Shaping a minibinder for a polymerase beta nucleotidyltransferase domain

A binder for this site has to cover aromatic and aliphatic side chains that lie among lysines, glutamates and an aspartate. Burying nonpolar surface generally pays, while taking water away from a charge costs energy unless a partner replaces it. The target posing this problem is a polymerase beta nucleotidyltransferase domain-containing protein, and the binder is a helical protein of 85 residues. All structures and binding effects described here are computed, and none has been measured.

Target sequence: MIEEVVEELKLYPWIIAVYLFGSQATGKAKPYSDYDICVITEPKITKAQRREILSFSSRKIDISIFWDLPIYIRFRVLSEGKPLFVRDEKKLHRIKARAFKEYWDFKPLLERHLKRVLSNV

Starting binder: SREVNEAFAAVINQYEADFSEAIVKMSSEDNVSIAEAHADSKFGKLRDLMQKYNASPEVVRLYDQARGRLARVIARRREELAAMQ

Co-folded model of the target and the binder:
């Protein structure tokens, strides 16, 4: 079922990678759990391209486009998910490095407090 | 000052907690290596600030201890991932 979707997604040269994430990727799936699929495209795609990817969604398969996801979810897809297809390992590595950086830089509260305290020295 | 040293300690502990929590769940060695590089970068910048603002010996010890604990988390996760082969 998901294998057929992945084989179809491979046909689009502007798709860099396809990930399984969520409970099916972490081994915590229950018998009725949906498959969460994340499609990592080139950063800019047309509305038609977007519609085409999202049309692969079904009752059992939830399709997400990586760039539409919040920073926290992008991080979880890449860090905990399973790659089902990778077209370009080098591009994927750069995407991972950036997503991880953005995730860890996103929590600035204690760092901002430190900077404020240091400015009073 | 006490306020400066408390602020450094808070950031040290947060970095250790954040990286440890993420790394124990990472699905591949490649992910662990990328996370390790980010941890080294963030802790390194923090260490530079500690030096510039004369962090106390106690804060320096906390830093070293946090780095040590994180290194053990990383090593353990690498072992776990290798065993899944």
């Amino acid at each position: 079922m998901i294998e057929e979707v992945v084989e179809e997604l491979k046909l689009y040269p502007w798709i860099i990678a396809v990930y399984l994430f969520g409970s099916q990727a972490t081994g915590k799936a229950k018998p009725y759990s949906d498959y969460d699929i994340c499609v990592i495209t080139e950063p800019k795609i047309t509305k038609a391209q977007r519609r085409e990817i999202l049309s692969f969604s079904s009752r059992k398969i939830d399709i997400s486009i990586f760039w539409d996801l919040p920073i926290y979810i992008r991080f979880r897809v890449l860090s905990e998910g399973k790659p089902l297809f990778v077209r370009d390992e080098k591009k994927l590595h750069r995407i991972k490095a950036r997503a991880f950086k953005e995730y860890w830089d996103f929590k600035p509260l204690l760092e901002r407090h430190l900077k404020r305290v240091l400015s009073n020295v | 000052s006490r306020e400066v040293n408390e602020a450094f300690a808070a950031v040290i502990n947060q970095y250790e907690a954040d990286f440890s929590e993420a790394i124990v769940k990472m699905s591949s060695e490649d992910n662990v290596s990328i996370a390790e590089a980010h941890a080294d970068s963030k802790f390194g910048k923090l260490r530079d600030l500690m030096q510039k603002y004369n962090a106390s010996p106690e804060v320096v010890r906390l830093y070293d201890q946090a780095r040590g604990r994180l290194a053990r988390v990383i090593a353990r996760r690498r072992e776990e991932l290798a065993a899944m082969q």

Each candidate makes one or more replacements in the working design, which is the best binder so far. Replaced residues always belong to the binder, and target residues are identified as such.

Q: What does N31->S do in helix 2?

A: It is predicted to be harmless but brings no gain, so N31 stays. Asparagine hydrogen bonds to target K96 and the backbone of target L78 and S79, and rests on target F100. The shorter serine keeps everything except the S79 bond, which suggests that this bond is dispensable.

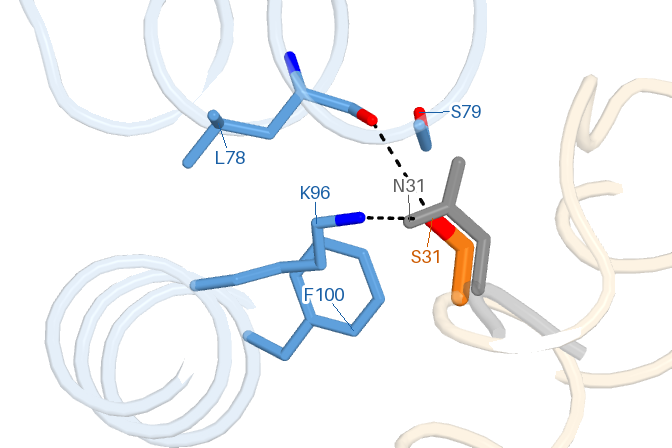
N31->S beside target L78, S79, K96 and F100, with the old side chain gray, the new one orange and target residues blue. Here and below, any dashes link polar atoms that lie close in one sampled model; a bond that most other predictions lack is treated as absent in the text.

Q: How does E3->S + A22->D + S27->D fare, in helix 1 and the following loop?

A: This candidate is predicted to bind far worse and is dropped. S3 only grazes target V117, where E3 made contact. D22 brings a charge against target F75 and W104, where alanine met F75. D27 keeps the backbone-to-backbone bond with target S79 but loses serine's other bonds to the S79 and G81 backbone, along with the contact with target E80. Either aspartate could be costly, though their effects cannot be separated.

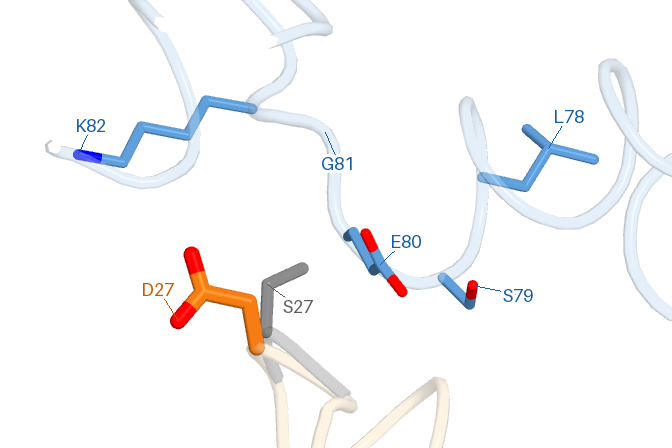
S27->D with target S79, E80, G81 and their neighbors.

Q: What follows from reversing a charge in helix 2 with K42->D?

A: The modelled interaction gets much weaker, and K42 stays. Lysine forms salt bridges with target D105 and E111, whereas aspartate pairs with target K107. The new bridge probably cannot make up for taking a positive charge away from those acids and putting a negative one nearby.

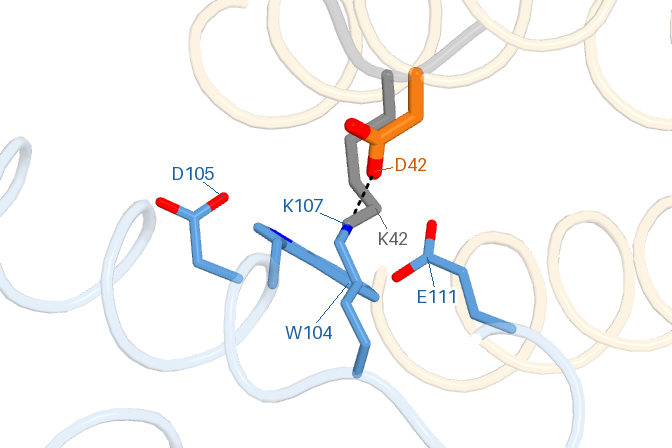
K42->D among target W104, D105, K107 and E111.

Q: What follows from removing a charge in helix 1 with D18->S?

A: The replacement is computed to be favorable and enters the working design. A salt bridge with target K107 gives way to a hydrogen bond with target W104, and binder V11 gains contact with target E111. A small hydroxyl may suit the tryptophan's edge in this version of the binder, and exposed salt bridges often contribute little.

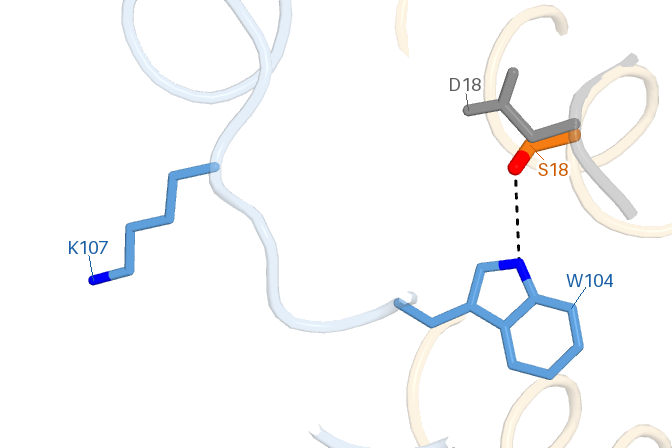
D18->S beside target W104 and K107.

Q: How does A35->L in helix 2 affect the design?

A: It underperforms in silico by a wide margin, so alanine stays. Both side chains touch target W104, but with leucine, binder S18 loses its bond to that tryptophan. Binder H38 also loses its bond to the target A97 backbone and its contact with target F100. The added bulk probably pushes neighboring parts of the interface apart.

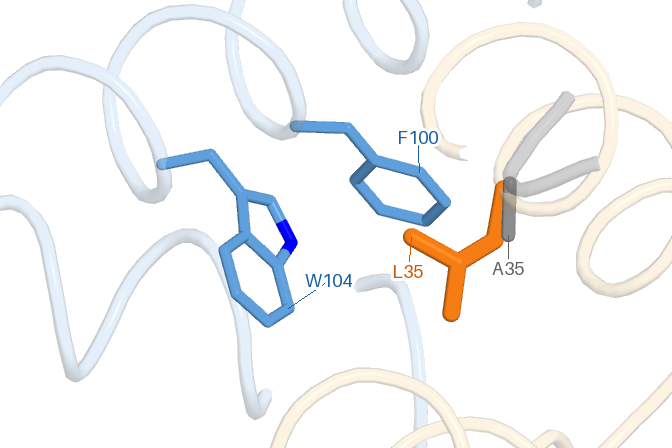
A35->L with target F100 and W104.

Q: What comes of V24->A + E29->P + H38->V, in helices 1 and 2?

A: The candidate is predicted to bind better and becomes the working design. Positions 24 and 29 have no lasting contact with the target before or after. Valine gives up histidine's bond to the target A97 backbone but still lies against target F100, K101 and W104, and binder I34 now reaches A97. A compact nonpolar residue may fit this aromatic patch well, and proline may help start helix 2, but no replacement can be credited alone.

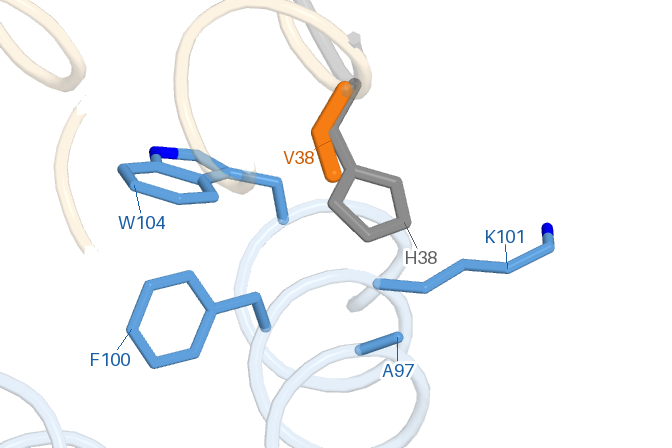
H38->V with target A97, F100, K101 and W104.

Q: What happens when S18->D restores the original residue?

A: Predicted binding is essentially unchanged, and S18 stays. Aspartate loses the hydrogen bond to target W104 and only brushes W104 and K107, without rebuilding its salt bridge. Serine's earlier advantage therefore seems to depend on the rest of the binder.

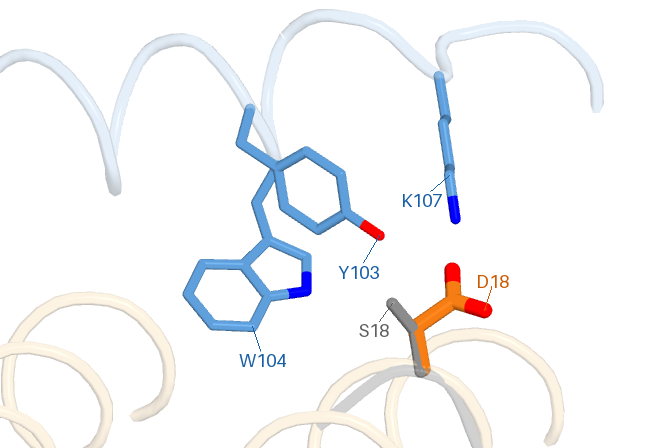
S18->D near target Y103, W104 and K107.

Q: How does E3->L + F19->S + D30->F fare, across helices 1 and 2?

A: It is computed to be strongly unfavorable and is set aside. In the working design, E3 touches target V117, F19 leans on target W104, and D30 pairs with target K96. The candidate cannot be placed reliably on the target, so its contacts are unknown. Removing both an aromatic contact and a salt bridge is a plausible cause.

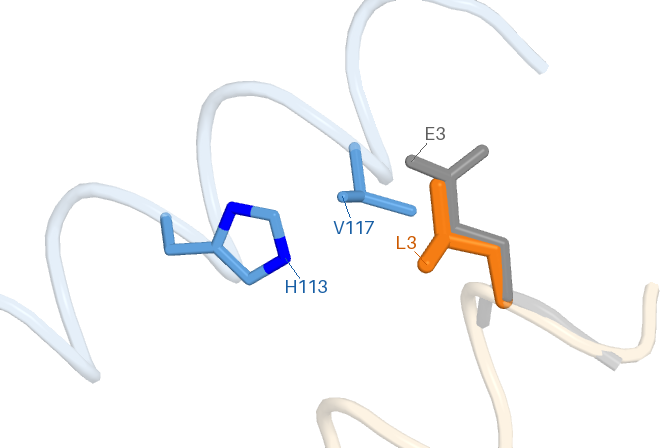
E3->L overlaid on the earlier design's pose, near target H113 and V117.

Q: What about A37->S + N54->G + I74->A, in helix 2, the next loop and helix 3?

A: Together they are predicted to be helpful, and all are carried forward. None of these positions holds a steady contact with the target in either form. Elsewhere, binder Q14 and Y15 gain contact with target L109, and binder S18 with target K107, while binder V4 leaves target V117. The helices may settle differently, but direct contacts do not explain the gain.

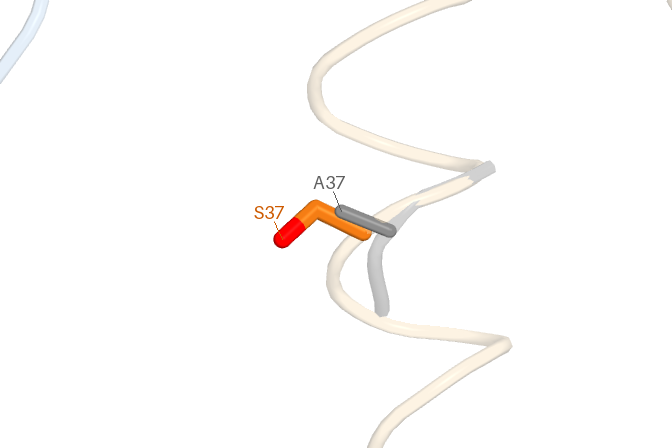
A37->S, with no target residue close enough to be drawn.

Q: What is the effect of A10->L + N31->D + A35->L, in helices 1 and 2?

A: The modelled interaction gets far weaker, so the working design stands. L10 makes fuller contact with target L110 than alanine does. D31 forms a salt bridge with target K96 but loses the bonds to the target L78 and S79 backbone, while L35, like alanine, touches target F100 and W104. Binder A22 also leaves target F75, and binder S27 loses its backbone-to-backbone bond with target S79. Leucine at 35 is a likely contributor, given its result alone.

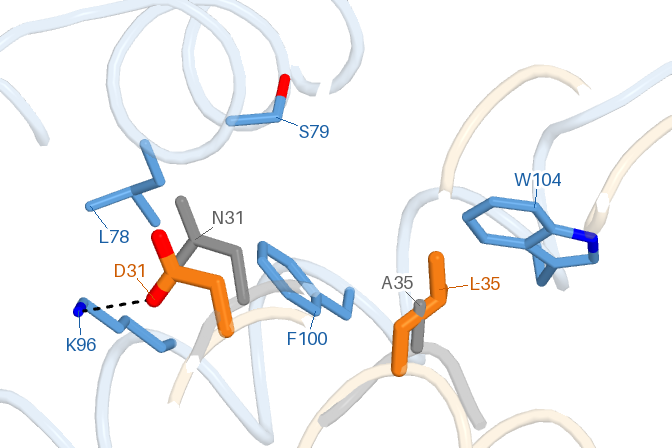
N31->D + A35->L with target L78, S79, K96, F100 and W104.

Q: How does Y15->Q + K25->R + L46->A compare, in the same two helices?

A: It underperforms badly in silico and is not kept. Glutamine stays on target L109 but loses tyrosine's hydrogen bond and packing with target E111. Arginine adds a salt bridge to the existing contact with target E80. Position 46 trades a faint contact with target L114 for one with target F106, which binder Q15 and V11 also meet. Binder V4 and F8 leave target L118, and V11 leaves target L114, suggesting that helix 1 shifts on its nonpolar seat.

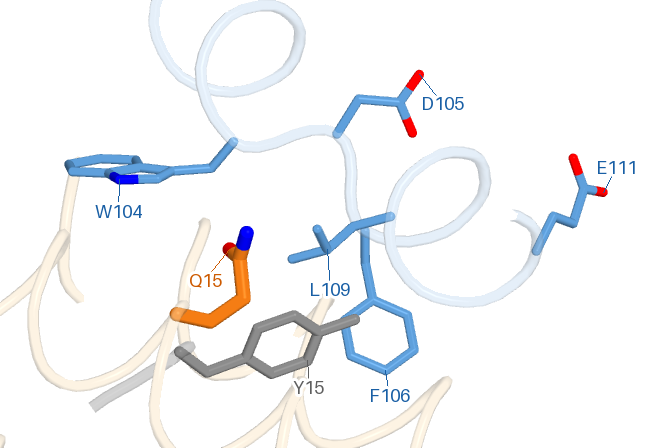
Y15->Q with target W104, D105, F106, L109 and E111.

Q: What does Y15->K + A22->L + S27->A do to helix 1 and its loop?

A: The combination is predicted to be very harmful and is discarded. Beforehand, Y15 bonds to target E111, A22 fits against target F75 and W104, and S27 bonds to the target S79 and G81 backbone. No dependable arrangement emerges for the new complex. Loss of the two hydroxyl groups or crowding at position 22 could be responsible.

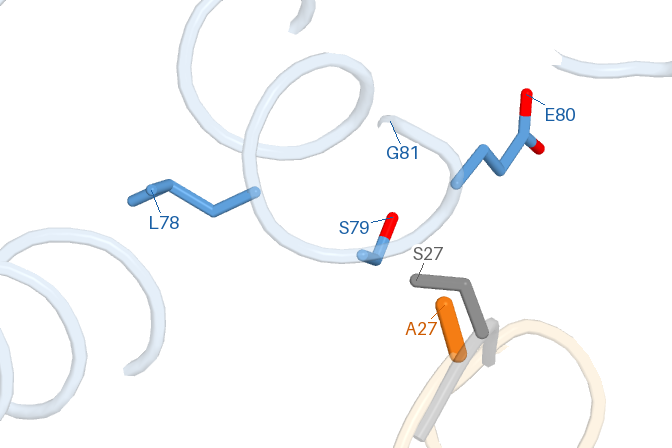
S27->A beside target L78, S79, E80 and G81.

Q: What results from S18->D + D30->E + A74->P, one in each helix?

A: This candidate is predicted to bind worse and is not adopted. D18 loses serine's bond to target W104 and its contact with target K107. The longer E30 keeps the salt bridge with target K96 and adds a hydrogen bond to target H93, but binder Q14 and Y15 leave target L109. Position 74 still has no stable target contact. Since S18->D alone made little difference earlier, proline disturbing helix 3 is a reasonable but unproven explanation.

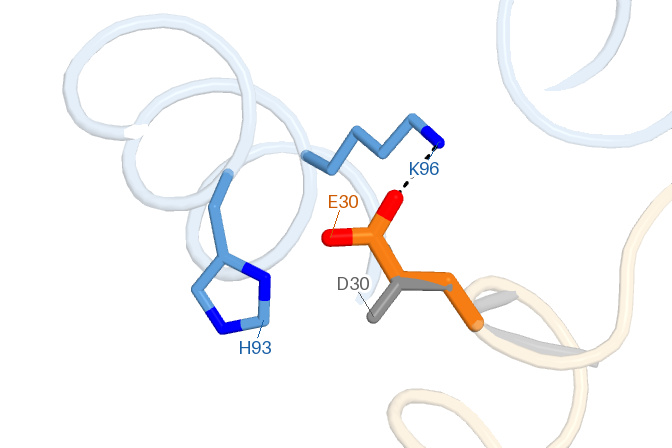
D30->E with target H93 and K96.

Q: How does the design respond to F8->L + A35->E + L49->D, in helices 1 and 2?

A: The set is computed to be highly unfavorable, and the working design is unchanged. F8 normally covers target L114 and L118, L49 also meets L118, and A35 sits against target F100 and W104. The candidate's placement is too uncertain to read contacts from, but both new acids would be expected to suit those nonpolar surfaces poorly.

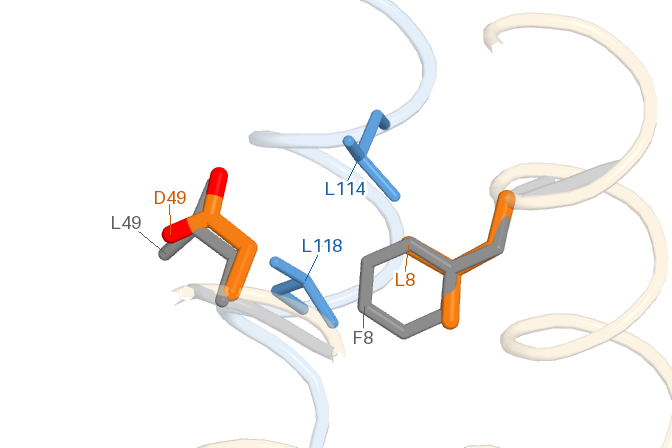
F8->L + L49->D overlaid on the earlier design's pose, with target L114 and L118.

Q: What comes of F8->Y + F19->M + D30->N, also in helices 1 and 2?

A: The modelled interaction gets much weaker, and none is kept. Y8 loses phenylalanine's hold on target L114 and L118, and binder E3, V4 and A7 lose contacts with target V117 or L118. M19 still touches target W104, and N30 replaces the salt bridge to target K96 with a hydrogen bond. Binder Y15 gains bonds to the target W104 and F106 backbone. The added hydroxyl at 8 may unseat the start of helix 1, although it is not tested alone.

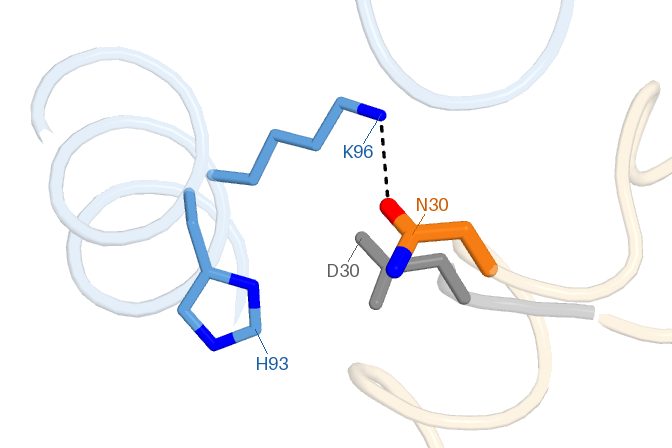
D30->N with target H93 and K96.

Q: What does A7->V + M26->R + K42->T do, in helix 1, the loop and helix 2?

A: It is predicted to bind far worse and is rejected. In the working design, A7 nestles against target L114 and V117, M26 lies on target F75, S79 and F100, and K42 bridges target D105 and E111. The new complex has no trustworthy geometry. Threonine cannot make those salt bridges, and arginine brings charge to an aromatic patch, so both may contribute.

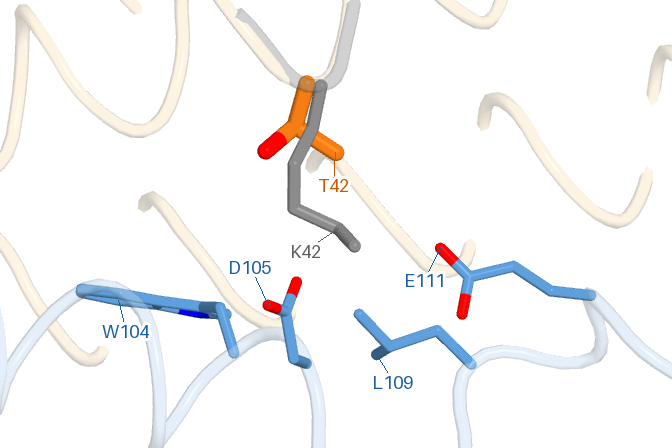
K42->T overlaid on the earlier design's pose, with target W104, D105, L109 and E111.

The best design overall carries D18->S + V24->A + E29->P + A37->S + H38->V + N54->G + I74->A. It is predicted to bind far better than the starting binder, and its interface is modelled with confidence.

Final binder: SREVNEAFAAVINQYEASFSEAIAKMSSPDNVSIAESVADSKFGKLRDLMQKYGASPEVVRLYDQARGRLARVAARRREELAAMQ

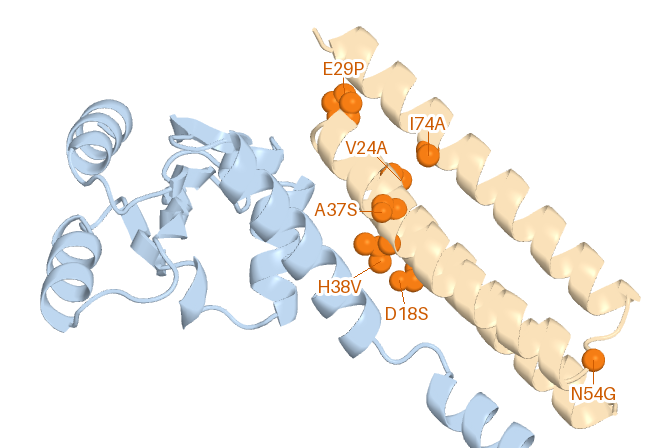
The whole final complex, with the target pale blue, the binder pale orange and side chains that differ from the start as orange spheres.

For this target, the predictions favor nonpolar cover over two patches. Binder V4, A7, F8, V11, L49 and Y53 meet the stretch from target L110 to V121, while binder F19, A22, M26, I34, A35 and V38 surround target F75, F100 and W104. Polar partners border these patches: binder Y15 for target E111, binder D30 for target K96, and binder S27 and N31 for the target backbone around S79. Serine also serves at 31, and its advantage at 18 depends on context.

The clearest preferences, each supported by a single replacement, are a small side chain at binder position 35 and a positive one at 42, facing target D105 and E111. The predictions accordingly argue against bulk at 35 and an acid at 42. More tentatively, because the replacements come in groups, they favor keeping new charges off the nonpolar patches, retaining F8, Y15 and S27, and avoiding proline within helix 3.